Designing a minibinder against a PqqA binding protein

The target is a PqqA binding protein from Pseudomonadota.

Target sequence: MSAITRESVPALVPMFRFQWEAAQECHVLLYPEGMVRLSSSAGEILKRVDGDRSVADIVADLKAAFPGADLEQDVLNFLDQARANGWIRA

Starting binder sequence: GVERVPFNLEFIKTALSLILKELKEALEKGENKKLIKKDIKFIKAVMKNLKKKWKKFSKKERKKIKKAVLEIFKEYGLDGEFEYEIKEVFDN

Modelled complex:
């Protein structure tokens, strides 16, 4: 299994519900075995995971939304971890 | 960051809220209107009971609410793997 790269196209694993939860003021990820609350940065990354955008596209979109941030390695690291957790396919 | 949500009453309320939102969106799209309306009504009733003072419910009432939560969770893919955790919330 190779590391996630700029060319990878990540998607949420089926049965995962990713939504903004107003009562908790964060994004949550609900899946068959549990629930996690996401930091704002994790939520912004997963918001852009759609099975159509490459990591490069996700990083470009994030840079436009959050100018001046050096995000690419953080995005790659998070997506590697999300795949290891079984949340995404790439 | 990521923070695992502990399984407690707040977990159950949050999960039901997310399922309810999903069903409301499906209803707006015109999918299976009769079944979806029935499920929305049922989930709203369960959530209303969970908002009341939980410890004021009798043991019989708690069992009824527990069964309802289990049914909803199983229907929407939060399956029998939660069964032990749900029992802990409602039996204790």
């Amino acid at each position: 299994m190779s590391a996630i790269t700029r060319e990878s196209v990540p998607a949420l694993v089926p049965m995962f519900r990713f939504q903004w939860e107003a009562a908790q003021e964060c994004h949550v990820l609900l899946y068959p075995e549990g629930m996690v609350r996401l930091s704002s940065s994790a939520g912004e990354i997963l918001k852009r995971v759609d099975g159509d955008r490459s990591v490069a596209d996700i990083v470009a979109d994030l840079k436009a939304a959050f100018p001046g941030a050096d995000l690419e390695q953080d995005v790659l690291n998070f997506l590697d971890q999300a795949r290891a957790n079984g949340w995404i396919r790439a | 960051g990521v923070e695992r949500v502990p399984f407690n009453l707040e977990f159950i309320k949050t999960a039901l809220s997310l399922i309810l939102k999903e069903l409301k969106e499906a209803l707006e799209k015109g999918e299976n209107k009769k079944l979806i309306k029935k499920d929305i009504k049922f989930i709203k009733a369960v959530m209303k009971n969970l908002k009341k003072k939980w410890k004021k419910f009798s043991k019989k009432e708690r069992k009824k609410i527990k069964k309802a939560v289990l049914e909803i969770f199983k229907e929407y893919g939060l399956d029998g793997e939660f069964e032990y955790e749900i029992k802990e919330v409602f039996d204790n």

Nothing here is measured in the laboratory: all structures and effects on binding are a model's predictions.

1. Should we expect V5W to boost binding? No, a decline is predicted. Val5, in the binder's strand, makes a backbone hydrogen bond with target Met35 and rests against Met35, Val36 and Arg37. With tryptophan there, the binder cannot be placed reliably. Valine is compact and favors strands, so the much larger ring probably disturbs this pairing. The starting design remains the parent, the best design so far and the one on which the next step is made.

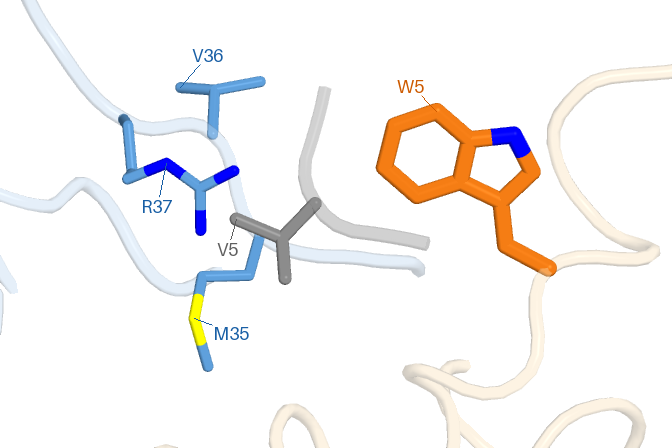
V5W laid onto the parent's pose, with the old side chain in gray, the new one in orange and target Met35, Val36 and Arg37 in blue. These views use one predicted model apiece and draw its polar contacts as dashes; the discussion ignores those that don't recur across predictions.

2. Does E75K hurt binding? No, predicted binding is essentially unchanged. Position 75 lies in the binder's third helix, where neither glutamate nor lysine keeps up a contact with the target. The charge reversal probably matters little because there is no partner to attract or repel. The parent keeps Glu75.

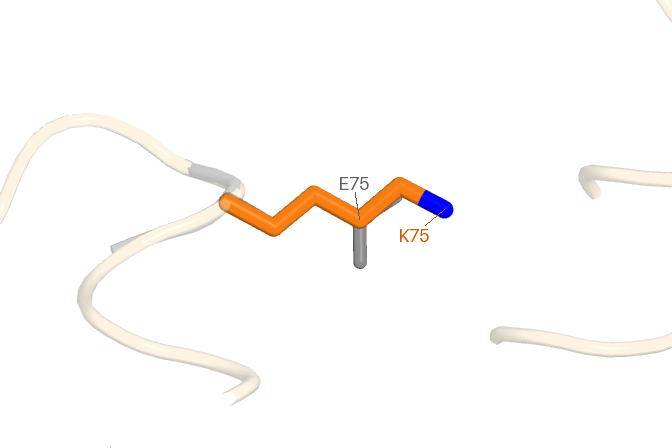
E75K, with no target residue near enough to be drawn.

3. Is binding to the target preserved in the F82Y variant? Yes, it is predicted to be essentially preserved. Phe82, in the binder's fourth helix, lies against target Glu33 and Gly34. Tyrosine lies against target Pro32 and Gly34 and adds hydrogen bonds to the backbone of Tyr31 and Gly34. These may only repay the cost of taking its hydroxyl out of water. The substitution is not kept.

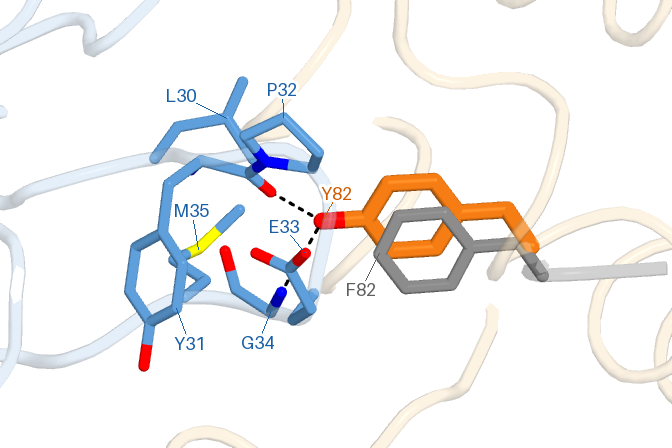
F82Y beside the target segment from Leu30 to Met35.

4. If the A15F variant were made, would it lose grip on the target? Yes, its grip is expected to loosen. Ala15, in the binder's first helix, sits against target Leu30, whereas the phenylalanine variant has no dependable bound position. A hydrophobic neighbor does not guarantee room for a larger hydrophobic group, and a space that suits a methyl is probably too tight for a ring. Ala15 stays.

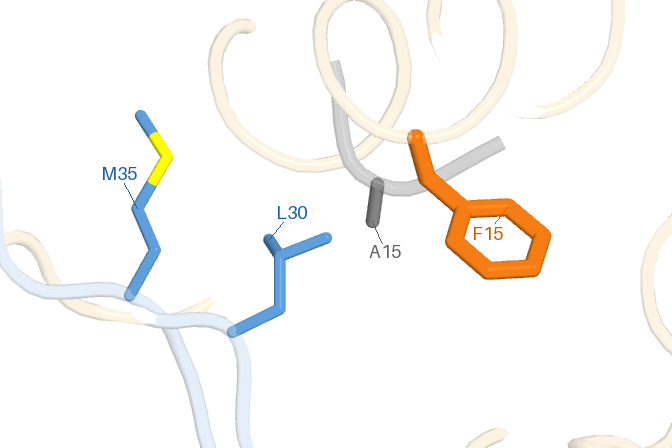
A15F with target Leu30 and Met35.

5. Is the K87D variant predicted to be the better binder? Yes, it is predicted to be better. Neither lysine nor aspartate at this position in the binder's fourth helix has a lasting contact with the target, so the contacts do not explain the gain. An effect on the binder's overall charge or its own fold is possible. The K87D variant becomes the parent.

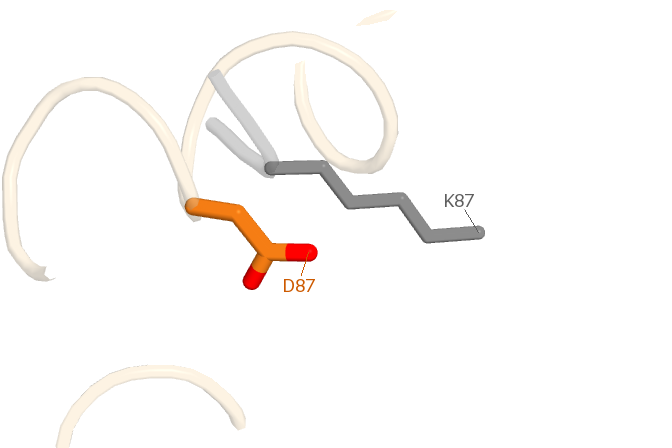
K87D, with no target residue within drawing distance.

6. Should we expect F11Y, I40K and E81I together to boost binding? Yes, a large boost is predicted. In the binder's first helix, Tyr11 keeps phenylalanine's contacts with target Gly34 and Met35 and adds hydrogen bonds to the backbone of Tyr31 and Pro32. Binder positions 40 and 81, in the second and fourth helices, have no consistent target partner before or after. The pose also shifts: binder Phe7 settles against target Glu33 with a backbone hydrogen bond, and binder Glu3 leans on target Arg37. In exchange, binder Gly1 gives up a hydrogen bond to target Ser39, and binder Val5 leaves target Val36 and Arg37. It is tempting to credit the hydroxyl, but this step cannot separate the substitutions. All three join K87D in the new parent.

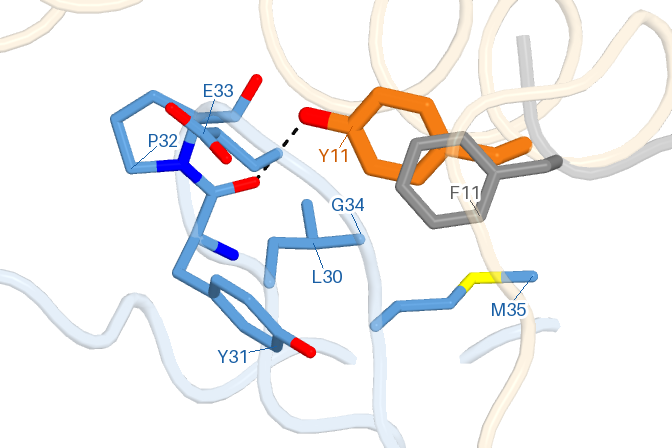
F11Y beside target Leu30, Tyr31, Pro32, Glu33, Gly34 and Met35.

7. Does F42W hurt binding? Yes, it is predicted to hurt. Phe42, in the binder's second helix, nestles against target Arg17, Leu30, Tyr31 and Pro32, and tryptophan touches the same residues. The loss appears elsewhere, as binder Glu3 gives up its salt bridge and close contact with target Arg37. The larger ring may nudge the binder enough to disturb its strand. The parent keeps Phe42.

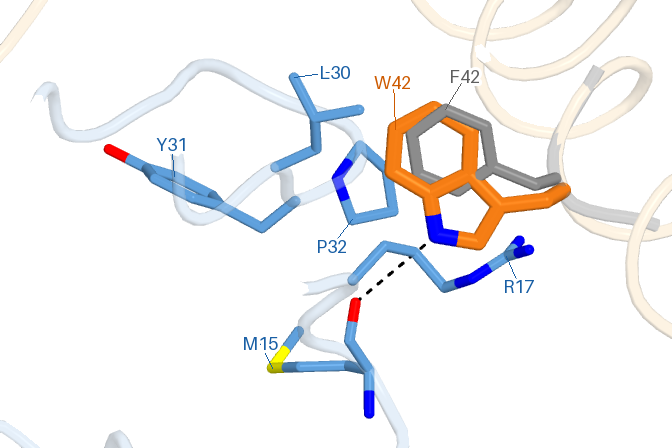
F42W among target Met15, Arg17, Leu30, Tyr31 and Pro32.

8. Is binding preserved in the E10I variant? Yes, computed binding is essentially preserved. Glu10, in the binder's first helix, forms a salt bridge with target Arg37, while isoleucine only grazes Arg37 and Met35. Meanwhile binder Val5 gains contact with target Arg37, binder Ala15 meets target Leu30, and binder Asn49 hydrogen bonds to target Glu33. These gains plausibly offset the missing charge pair. The substitution is not carried forward.

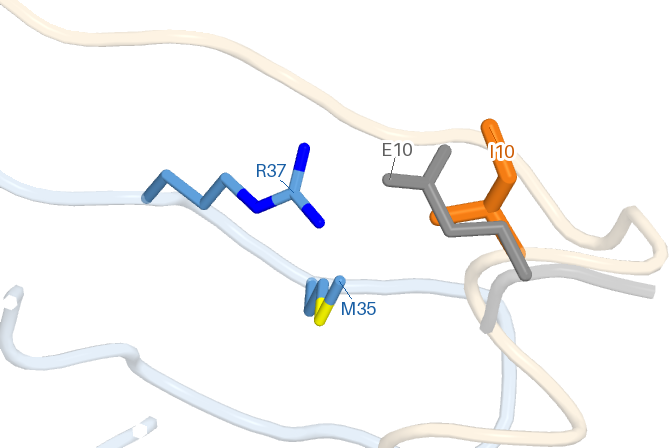
E10I with target Met35 and Arg37.

9. If a variant with V2L, F7L and A15R were made, would it lose grip? Yes, its predicted grip loosens greatly. In the parent, Val2 in the strand touches target Val36 and Trp87, Phe7 in the following loop pairs with target Glu33, and Ala15 brushes target Leu30. The variant yields no trustworthy complex to compare. A long, charged arginine beside a leucine is a reasonable suspect, in line with the lack of room inferred in step 4, but either of the other substitutions could contribute. None is kept.

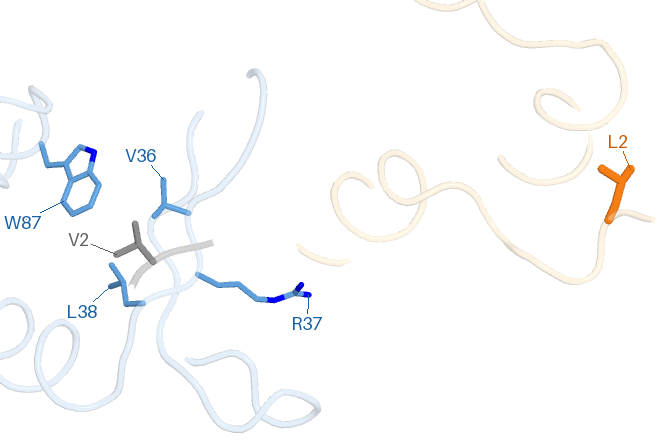
V2L laid onto the parent's pose, with target Val36, Arg37, Leu38 and Trp87.

10. Is the Y11T variant predicted to be the better binder? No, it is predicted to be worse. Threonine still touches target Gly34 and Met35 but lacks tyrosine's hydrogen bonds to the backbone of Tyr31 and Pro32. Despite some new contacts elsewhere, binder Phe7 loses its backbone bond with target Glu33, and binder Glu3 fits less closely against target Arg37. A short, branched side chain probably fills this space less well than a ring, and it is also less suited to a helix. Tyr11 stays.

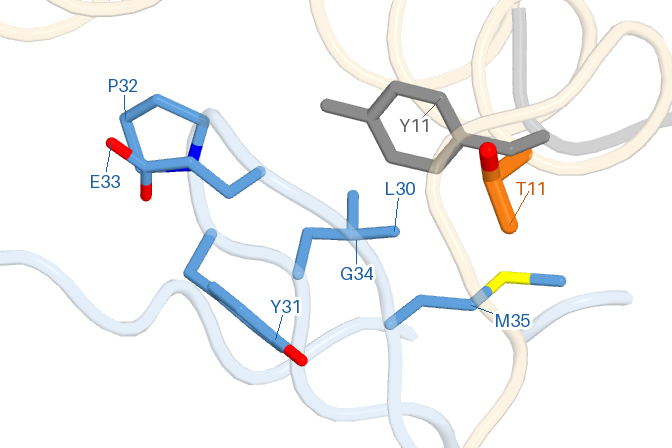
Y11T beside target residues Leu30 through Met35.

11. Should we expect V2D, T14Q and F42Y to boost binding? No, expect a steep decline. Asp2 brings a charge to a hydrophobic patch, trading target Val36 for Leu38 and a bond to the Ser39 backbone while staying against Trp87. Gln14, in the binder's first helix, keeps target Met35 but loses threonine's contact and hydrogen bond with Glu21. Binder Tyr42 retains the old ring's contacts and adds target Met15 and a bond to the Tyr31 backbone. Elsewhere, binder Gly1 loses its backbone bond with target Ser39, and binder Ile19 and Glu22 let go of target Gln19. The losses apparently outweigh the new bonds, though no single substitution can be blamed. The parent is unchanged.

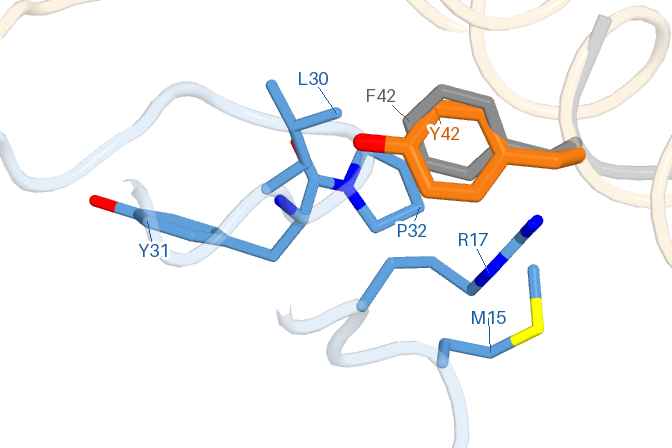
F42Y among target Met15, Arg17, Leu30, Tyr31 and Pro32.

12. Do R4F, F7V and Y11V hurt binding? Yes, predicted binding suffers badly. Arg4, in the binder's strand, only skims the target, whereas Phe4 sits against target Val36, Asn85 and Trp87, and neighboring binder residues gain contacts too. However, Val7 loses the backbone bond with target Glu33, Val11 lacks the bonds to target Tyr31 and Pro32, and binder Glu10 loses its salt bridge with target Arg37. Removing both rings around this target turn may cost more than the strand gains, although the effects are not separated. The variant is set aside.

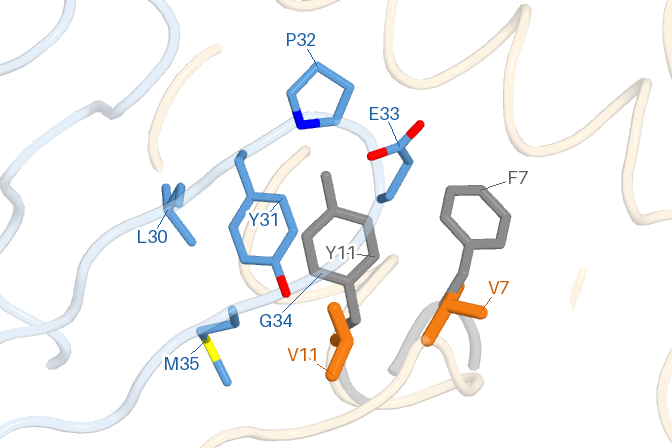
Y11V and F7V along the target segment from Leu30 to Met35.

13. Is binding preserved with Y11N, L18T and F42V? No, it is predicted to be sharply reduced. In the parent, Tyr11 covers target Gly34 and Met35, while Leu18 in the first helix and Phe42 in the second both meet target Leu30. The variant has no well-defined position on the target. Shrinking all three side chains probably strips away much of the binder's hydrophobic face, but their individual shares are unknown. The parent stands.

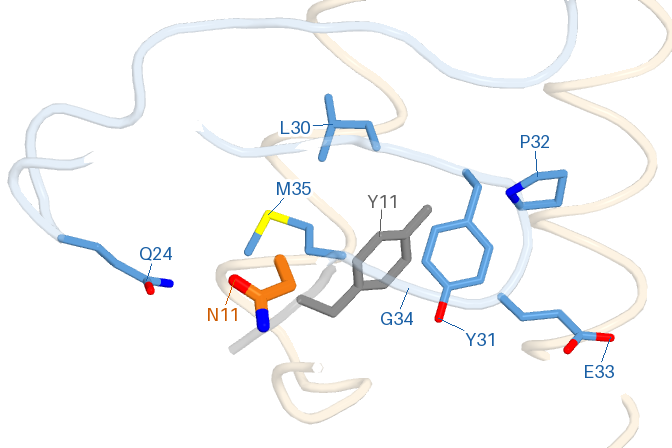
Y11N with target Gln24 and residues Leu30 through Met35.

14. If the Y11F variant were made, would it lose grip? No, its modelled grip stays about the same. Phenylalanine gives up the hydrogen bonds to the backbone of target Tyr31 and Pro32 but lies along Pro32, Glu33, Gly34 and Met35. Together with step 10, this suggests that the ring matters more than the hydroxyl. It also suggests that the gain in step 6 owes more to I40K, E81I or both, perhaps through the shifted pose. With no advantage to the reversal, Tyr11 is retained.

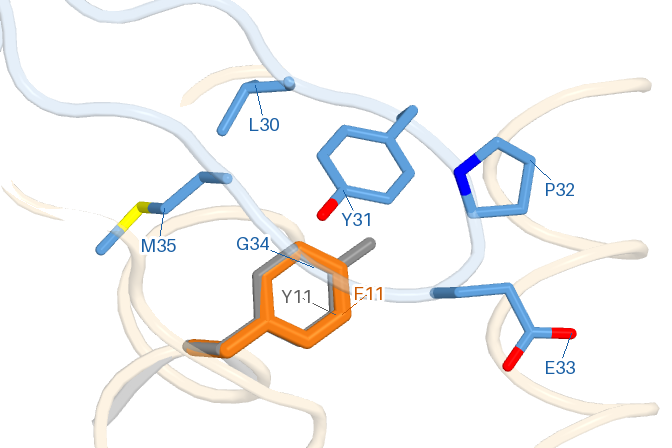
Y11F beside target Leu30, Tyr31, Pro32, Glu33, Gly34 and Met35.

15. Is the variant with G1H, F42W and N49H predicted to be the better binder? No, it is predicted to be worse. At the binder's tip, His1 loses glycine's backbone bond with target Ser39. In the second helix, His49 trades asparagine's bond to the backbone of target Pro32 for contact with Glu33. Binder Trp42 keeps the old contacts and reaches target Met15, bonding to its backbone, and binder Val46 meets target Pro32. Since F42W alone is unfavorable in step 7, it may contribute here, as may the lost hydrogen bonds. None is adopted.

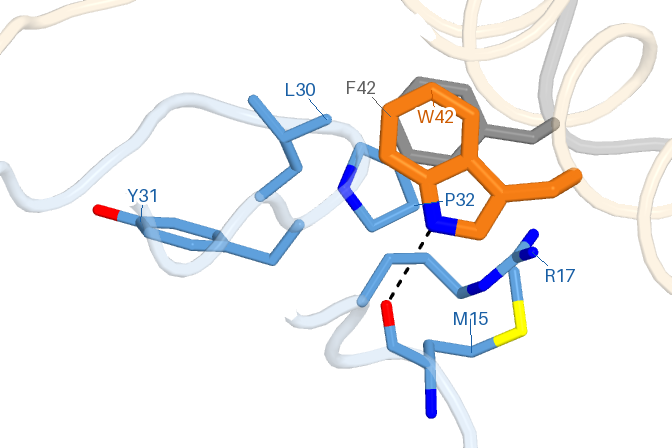
F42W with target Met15, Arg17 and Leu30 through Pro32.

16. Should we expect R4I, K38E and K40I to boost binding? No, a large decline is predicted. In the parent, Arg4 lightly touches target Tyr31, Met35 and Val36, Lys38 in the second helix lies against the like-charged target Arg17, and Lys40 has no regular target partner. Glutamate at 38 looks complementary to that arginine, yet no reliable complex emerges, and the contacts do not say why. K40I undoes part of step 6 and could be responsible, but it is never tested alone. The parent is retained.

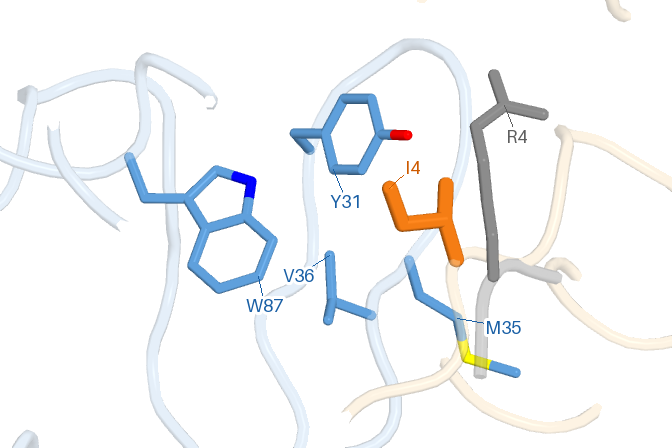
R4I with target Tyr31, Met35, Val36 and Trp87.

The best design overall comes from step 6. It carries F11Y, I40K, E81I and K87D, has a confidently modelled interface and is predicted to bind far better than the starting design.

Final binder sequence: GVERVPFNLEYIKTALSLILKELKEALEKGENKKLIKKDKKFIKAVMKNLKKKWKKFSKKERKKIKKAVLEIFKEYGLDGIFEYEIDEVFDN

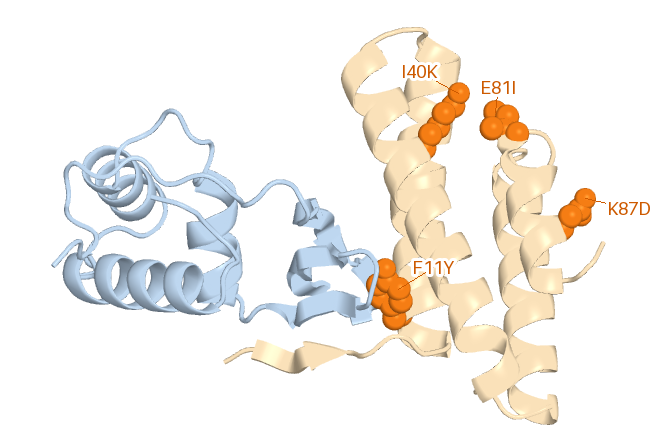
The whole final complex, with the target in pale blue, the binder in pale orange and side chains that differ from the start as orange spheres.

The predictions favor a binder that pairs with the target's strand edge. Binder Gly1, Glu3, Val5 and Phe7 make backbone hydrogen bonds with target Ser39, Arg37, Met35 and Glu33, respectively. Compact hydrophobic side chains appear to suit binder positions 2 and 5, with Val2 against target Val36 and Trp87.

Beside that strand, they favor a closely fitted hydrophobic face. Binder position 11 calls for an aromatic ring, tyrosine or phenylalanine, over target Gly34 and Met35. Binder Leu18, Ile19 and Phe42 gather around target Leu30, with a small alanine at 15. Polar contacts border this face: binder Glu22 and Asp39 pair with target Arg17, binder Thr14 bonds to target Glu21, and binder Asn49 to the backbone of target Pro32. Binder Glu3 and Glu10 pair with target Arg37, though Glu10 appears replaceable. Away from the interface, the binder does better with Asp87 and with the combination of Lys40 and Ile81, for reasons the contacts leave open.

The predictions argue against bulky residues at binder positions 5 and 15, tryptophan at 42 and small replacements for the ring at 11. They also give little reason to chase extra hydrogen bonds, especially at the expense of the existing backbone pairing.